Designing an antibody against the SsaALP peptidase domain

How does an antibody grip a surface of aromatic rings, polar side chains and exposed backbone? It must cover the rings while replacing the hydrogen bonds that polar groups make with water. Our target is the peptidase C51 domain of SsaALP, a probable autolysin from Staphylococcus aureus.

The target: TPTATTGSNGNASSFNHQNLYTAGQCTWYVFDRRAQAGSPISTYWSDAKYWAGNAANDGYQVNNTPSVGSIMQSTPGPYGHVAYVERVNGDGSILISEMNYTYGPYNMNYRTIPASEVSSYAFIH

Our starting antibody variable domains: VH: QVQLVQSGAEVKKPGSSVKVSCKASGYSLTYYPISWVRQAPGQGLEWMGRISFPVGYTNYAQKFQGRVTITADKSTSTAYMELSSLRSEDTAVYYCARFATIDPDGNPKDYWGQGTTVTVSS VL: QSVLTQPPSASGTPGQRVTISCSGSSSNSFSDYVNWYQQLPGTAPKLLIYDNNERLRGVPDRFSGSKSGTSASLAISGLQSEDEADYYCAAWDYSLDRWVFGGGIKLTVL

Predicted structure:
Amino acid sequence: TPTATTGSNGNASSFNHQNLYTAGQCTWYVFDRRAQAGSPISTYWSDAKYWAGNAANDGYQVNNTPSVGSIMQSTPGPYGHVAYVERVNGDGSILISEMNYTYGPYNMNYRTIPASEVSSYAFIH
Amino acid sequence: QVQLVQSGAEVKKPGSSVKVSCKASGYSLTYYPISWVRQAPGQGLEWMGRISFPVGYTNYAQKFQGRVTITADKSTSTAYMELSSLRSEDTAVYYCARFATIDPDGNPKDYWGQGTTVTVSS
Amino acid sequence: QSVLTQPPSASGTPGQRVTISCSGSSSNSFSDYVNWYQQLPGTAPKLLIYDNNERLRGVPDRFSGSKSGTSASLAISGLQSEDEADYYCAAWDYSLDRWVFGGGIKLTVL
């Protein structure tokens, strides 16, 4: 798949840094996945629970509507969680990819989020 | 088609080491952890450890800590498990597995190698 | 030292429903999700049930999984002779950062 040369980010120059998120964590995975997709993000957004606010401050669009390539943010536990939206299905459900959701650091998995739950999450575009 | 193909059976003497290979095809090795599980004759399954990517982070079961080393070579798409200081109770079938993962199609998948019999005898 | 406990054997006759159990030894050191494996003689284990109750594609509907507290169950309805196998539960131990298998249940179809 060709790499996109234009990102959806608000400040492209600040996003060419090495990945400074803790290796094996959800944030670390999503940073790399966004870069791989040609839509880099900041390495300075801190814990996952802060990503929606920090992304908005950096000029990213944040809302409750998923799109392919957007970041799903949730706030479970003390640090929150982030995942990458791989597919939006016709029934309104979405397929996400993520790391450290289950089975420890560095464990990547996919999950289907039911349409009934999608609006409860923030999406960073 | 995802496959994990392991190296052949080994007969070893006590005190030696064995290194079993596990070649992955049909997917990129770097996207999913590879676990090693053994099964002694007539016994249950025993998880030994895993290697996770891309950094090669390893987790080992306490029973094998200090004797097992799990590695991988991304260029050949091959994982390895080396067990040292072999004893007769290490006689077992050793499996590699891409264990309890969800593929991009959203469905749970499990892939196991065919198993490698290691016999430790004098 | 976390343990998943399974009875060593179970049996049933064709057409019956059998339930195979798996119990955790302690509180929430294990994940909330239990996986179930079938192992036919001379073969590698095969995943039947993912995350307590999600059946893999190709696994017959007569296999079902459930979990309540620290106990998990695999139910096989309409038992068939080909269901004779060893069955293992597995869960991730978050305190020790490792996978744990139950001891296995040998299911005999009489």

Every structure and binding effect here is computed, and none is measured. Numbering is sequential along each chain. Antibody residues are marked heavy or light, and all others belong to the target.

Round 1. With heavy Pro54 to Lys, heavy Phe99 to Gln and light Asp32 to Asn in place, predicted binding is far stronger than at the start. Heavy Lys54, in CDR-H2, keeps proline's contact with target Trp28 and adds a salt bridge to target Asp32, plausibly because lysine offers both a hydrocarbon stem and a charged tip. Heavy Gln99 newly meets Tyr103, while light Asn32 makes no lasting contact. We cannot divide the credit, and all three enter the working design.

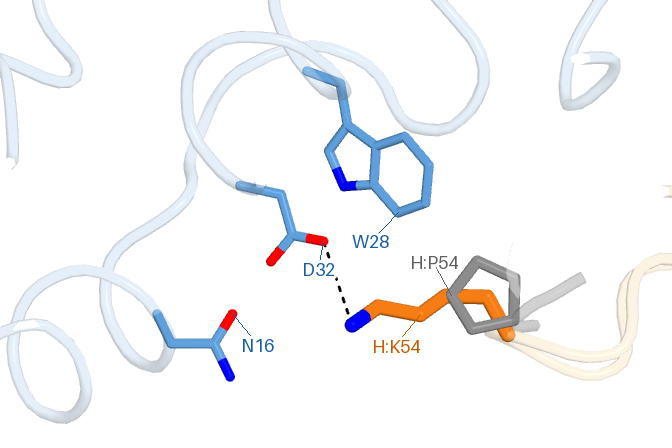
Heavy Pro54 to Lys near target Trp28 and Asp32, with the old side chain gray, the new one orange and target residues blue. Throughout, dashed lines are the polar contacts of just the one model drawn; the description keeps to bonds found in a majority of the models.

Round 2. For heavy Gly56 to Ile, heavy Thr58 to Pro and heavy Ala100 to Leu, predicted affinity falls sharply. Beforehand, the two CDR-H2 positions have no stable contact, and heavy Ala100, in CDR-H3, grazes Tyr103 and Asn107. Afterward, no reliable complex emerges to explain the loss, and we keep the working design.

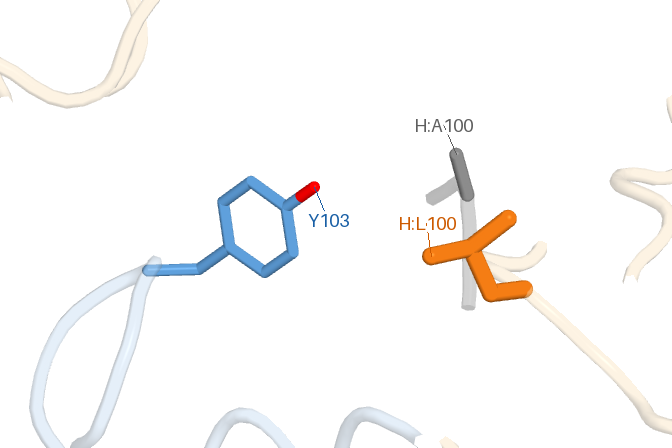
Heavy Ala100 to Leu near target Tyr103, with the old binder overlaid on the new pose.

Round 3. Should we adopt heavy Ala100 to Leu with light Ser29 to Ile, we expect a much weaker hold. Light Ser29, in CDR-L1, has no regular contact to lose, and the new placement is uncertain, so the cause stays open. Neither is kept.

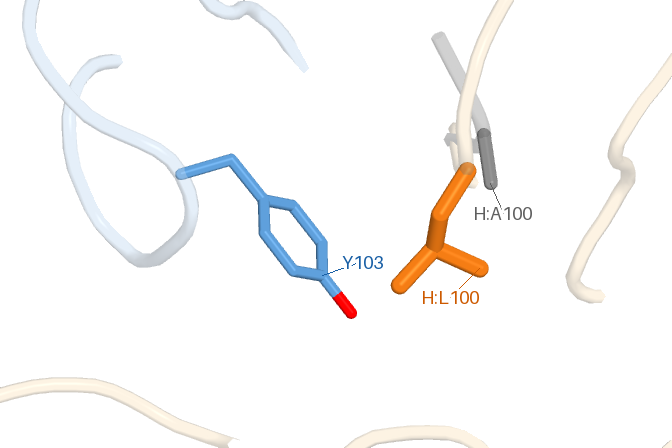
Heavy Ala100 to Leu beside target Tyr103.

Round 4. If we introduce heavy Ala100 to Leu with heavy Asp110 to Ile, we see tighter modelled binding. Leucine rests against Tyr103, which alanine only brushes, and its backbone hydrogen-bonds to Asn107. Heavy position 110 engages the target neither before nor after. Covering the ring may help, but leucine's two earlier failures suggest that its companions matter. Both join the working design.

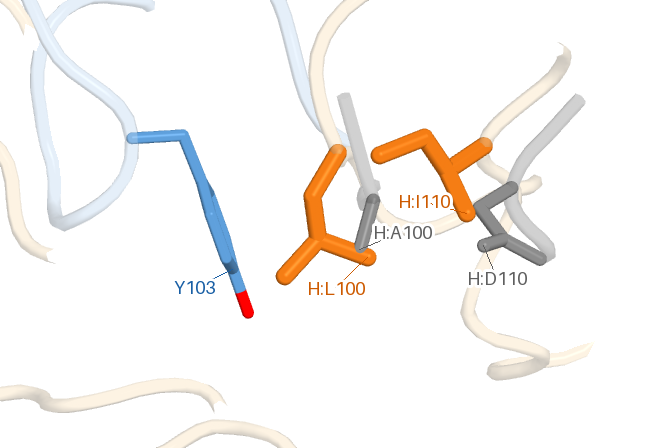
Heavy Ala100 to Leu and heavy Asp110 to Ile, with target Tyr103.

Round 5. Applied together, heavy Tyr32 to Asn, heavy Ser52 to Ala and heavy Leu100 to Val are predicted to be probably detrimental. Heavy Asn32 adds hydrogen bonds to Asn107 and the Met108 backbone, and heavy Ala52 still touches Tyr106. But valine lacks leucine's backbone bond to Asn107, and heavy Tyr31 loses its bonds to Gln36 and Met108. The losses may outweigh the gains, and we pass.

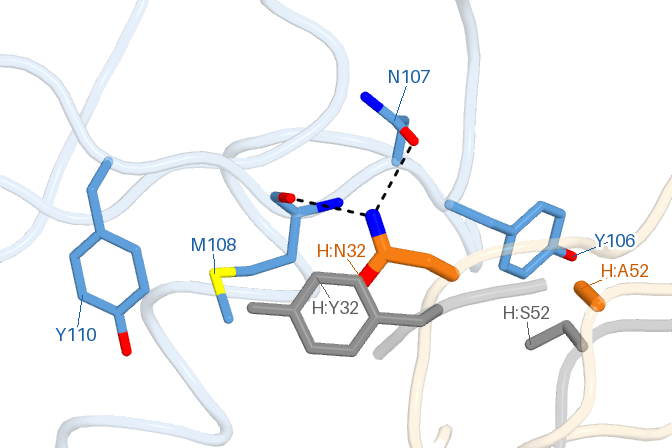
Heavy Tyr32 to Asn and heavy Ser52 to Ala near target Tyr106, Asn107 and Met108.

Round 6. With light Ser29 to Ile and light Arg98 to Leu, computed binding is about the same as for the working design. Neither position holds the target before or after, and extra packing elsewhere brings no clear benefit. We leave both behind.

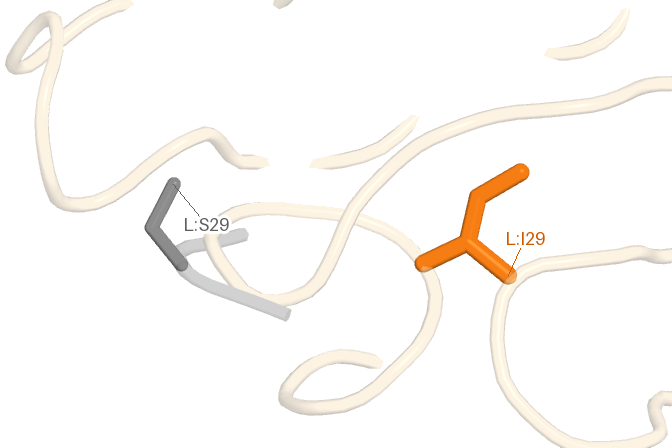
Light Ser29 to Ile, overlaid on the new pose, with no target residue nearby.

Round 7. For heavy Leu100 to Ile with light Tyr33 to Phe, predicted affinity is reduced. Isoleucine preserves the contacts with Tyr103 and Asn107, and phenylalanine still lies against Thr102. Heavy Tyr31 loses a hydrogen bond to target Asp32, but contacts at the substituted positions do not explain the decline. The working design stands.

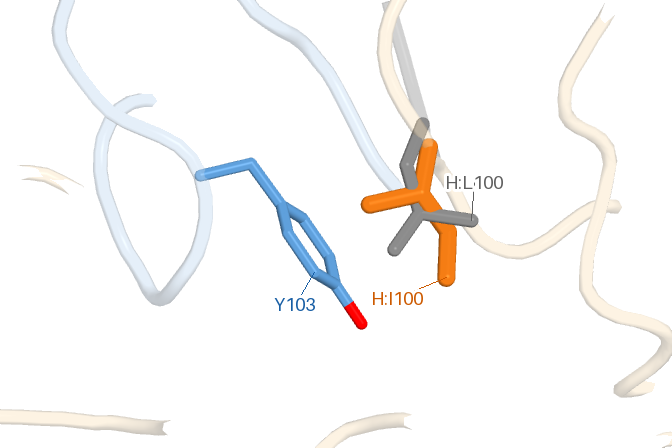
Heavy Leu100 to Ile beside target Tyr103.

Round 8. Should we adopt heavy Thr58 to Pro and light Arg98 to Leu, we expect a roughly equal hold. Both positions remain without steady partners. Elsewhere, heavy Arg50 and heavy Thr101 trade hydrogen bonds to the target backbone for packing, perhaps an even exchange. We carry neither forward.

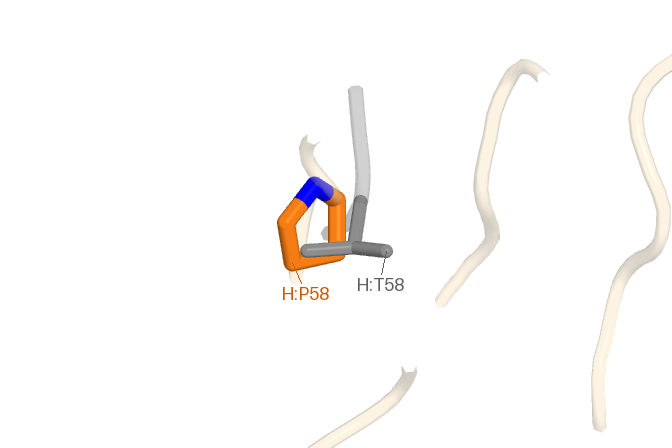
Heavy Thr58 to Pro, with no target residue close enough to draw.

Round 9. If we introduce heavy Lys54 to Pro, heavy Gln99 to Phe and heavy Leu100 to Ala, modelled binding is far looser, with no dependable placement. These reversions remove the charge facing target Asp32 and the leucine covering Tyr103. That supports the trio's value as a group, and we retain the working design.

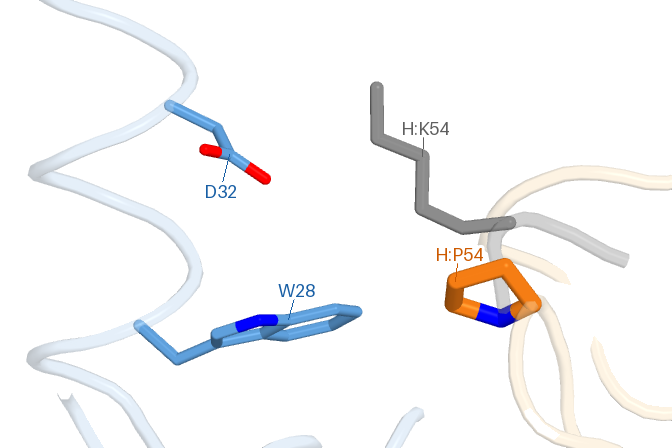
Heavy Lys54 to Pro near target Trp28 and Asp32.

Round 10. Applied together, heavy Leu100 to Phe, light Ser29 to Ile and light Asn32 to Asp are predicted to harm binding. Phenylalanine keeps leucine's contacts, and light Asp32 gains a hydrogen bond to Thr102. Tyr103, however, loses its bond to light Asp51 and takes new partners, suggesting that the larger ring rearranges its surroundings. We decline the set.

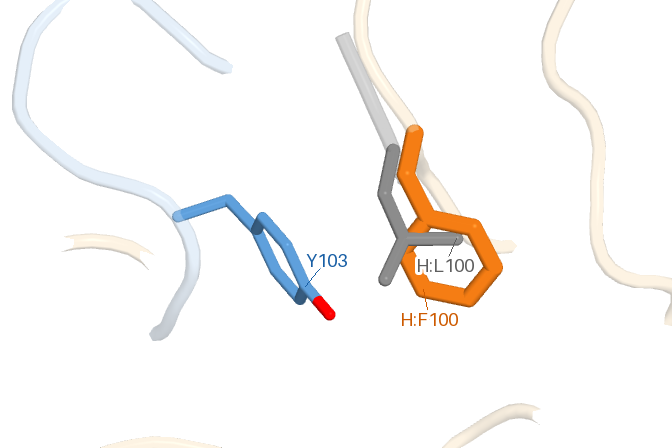
Heavy Leu100 to Phe beside target Tyr103.

Round 11. With heavy Pro33 to Trp and heavy Lys54 to Asn, predicted binding is far weaker, and no trustworthy complex forms. Heavy Pro33 normally sits against Tyr106 and Asn107, where tryptophan may not fit, and neutral asparagine cannot make lysine's salt bridge. Either could be responsible, and neither stays.

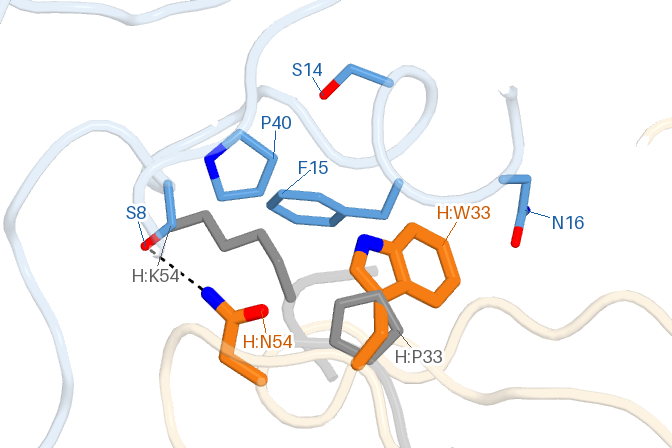
Heavy Pro33 to Trp and heavy Lys54 to Asn, overlaid on the new pose near target Ser14, Phe15 and Asn16.

Round 12. For light Leu56 to Pro with light Tyr94 to Asp, predicted affinity improves. Light Tyr94 only skims the target from Asn100 to Pro105, and neither new residue makes a lasting contact. Elsewhere, heavy Gln99 gains a hydrogen bond to the Tyr103 backbone and light Trp99 settles against that tyrosine, while heavy Ile102 and light Asp51 lose their packing there. The benefit seems indirect. Both enter the working design.

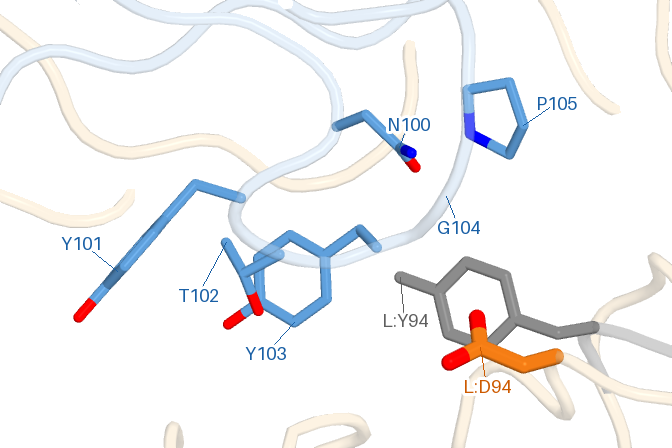
Light Tyr94 to Asp beside target Asn100 through Pro105.

Round 13. Should we adopt heavy Pro33 to Asn, heavy Pro104 to Trp and light Asp51 to Val, we expect a weaker hold. Asparagine exchanges proline's packing for a bond to the Tyr106 backbone, tryptophan reaches Leu95 as well as Tyr110, and valine touches Tyr103 but can bond only through its backbone. Heavy Tyr31 loses its Met99 contact and Met108 backbone bond, and heavy Lys54 leaves Trp28. New contacts apparently cost established ones, so we pass.

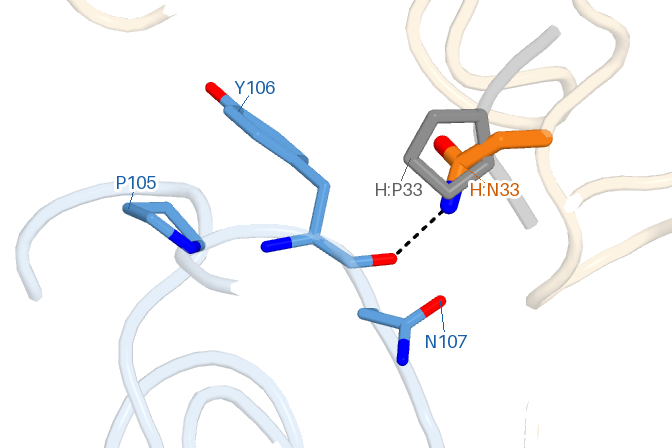
Heavy Pro33 to Asn near target Pro105, Tyr106 and Asn107.

Round 14. If we introduce heavy Asp103 to Ile and heavy Pro104 to Arg, computed binding is far looser. In the working design, the aspartate grazes target Tyr110 and the proline rests on it. Changing the charge and stiffness of CDR-H3 may disturb this, though the new structure is too uncertain to tell. We discard both.

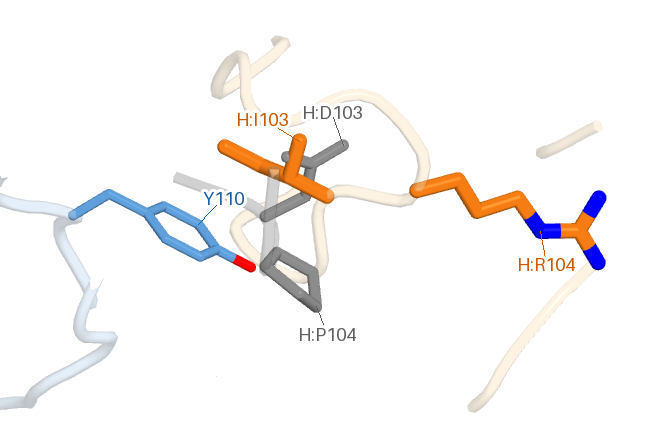
Heavy Asp103 to Ile and heavy Pro104 to Arg, overlaid on the new pose near target Tyr110.

Round 15. Applied together, heavy Thr101 to Ile and heavy Pro104 to Glu are predicted to be strongly detrimental. Isoleucine has no hydroxyl and loses threonine's hydrogen bond to the Met108 backbone. Glutamate still meets Tyr110, but may leave the loop more flexible. New contacts between heavy Ile102 and Asn109 apparently cannot compensate, and we keep neither substitution.

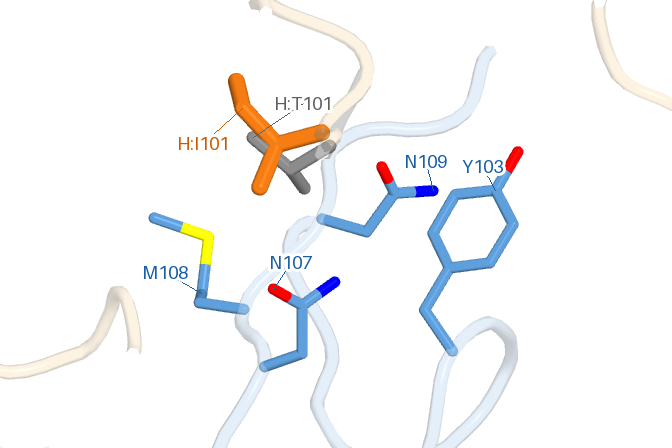
Heavy Thr101 to Ile near target Asn107, Met108 and Asn109.

Round 16. With heavy Tyr32 to Asn, heavy Tyr57 to Lys and heavy Leu100 to Val, predicted binding is far weaker. Asparagine again bonds to Asn107 and Met108, while heavy Tyr31 loses its hold on Met108. Lysine scarcely reaches Tyr106, and valine only brushes Tyr103. Uncovering both rings plausibly contributes to the loss, and the working design stands.

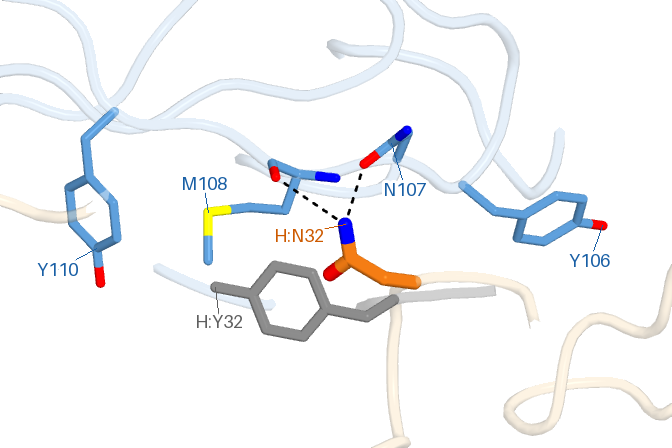
Heavy Tyr32 to Asn near target Tyr106, Asn107 and Met108.

Round 17. For heavy Gln99 to Tyr, light Ser29 to Ile and light Arg98 to Gly, predicted affinity drops steeply, leaving no credible placement. Tyrosine replaces the amide that bonds to the Tyr103 backbone. The light positions have no steady contacts to lose, though glycine could loosen CDR-L3. We cannot separate these effects, and take none of the three.

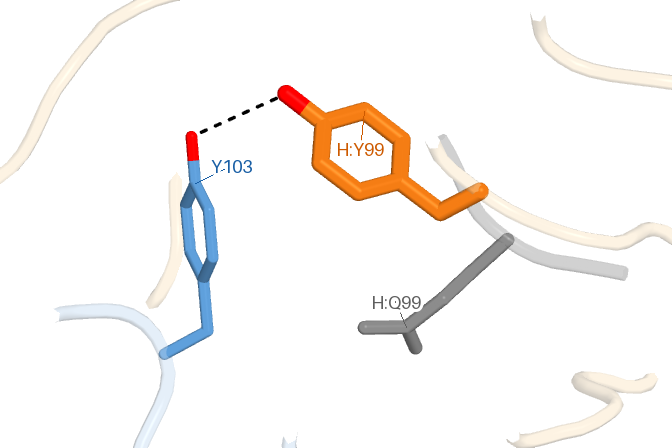
Heavy Gln99 to Tyr, overlaid on the new pose near target Tyr103.

The best design is therefore that of round 12, predicted to bind far more tightly than the start. Its heavy chain carries Pro54 to Lys, Phe99 to Gln, Ala100 to Leu and Asp110 to Ile, and its light chain carries Asp32 to Asn, Leu56 to Pro and Tyr94 to Asp.

Its sequences: VH: QVQLVQSGAEVKKPGSSVKVSCKASGYSLTYYPISWVRQAPGQGLEWMGRISFKVGYTNYAQKFQGRVTITADKSTSTAYMELSSLRSEDTAVYYCARQLTIDPDGNPKIYWGQGTTVTVSS VL: QSVLTQPPSASGTPGQRVTISCSGSSSNSFSNYVNWYQQLPGTAPKLLIYDNNERPRGVPDRFSGSKSGTSASLAISGLQSEDEADYYCAAWDDSLDRWVFGGGIKLTVL

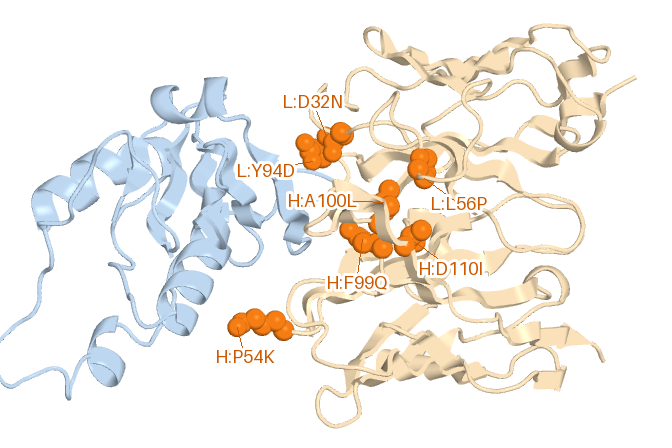
The final complex, with the target pale blue, the binder pale orange and changed side chains as orange spheres.

So what does this target want? The predictions favor nonpolar cover for its rings: heavy Leu100, light Trp92 and light Trp99 around Tyr103, heavy Pro33, heavy Val55 and heavy Tyr57 against Tyr106, and heavy Pro104 on Tyr110. They also favor well-placed polar partners: heavy Lys54 lying across Trp28 to reach target Asp32, heavy Gln99 and light Asp51 bonding to Tyr103, and heavy Tyr31 and heavy Thr101 securing the Met108 backbone.

They disfavor sets that replace those two prolines, remove the lysine's charge, put an aromatic ring at heavy 99, or exchange heavy Leu100 for a smaller, beta-branched or aromatic residue. Because the substitutions all come in groups, each of these preferences remains an inference.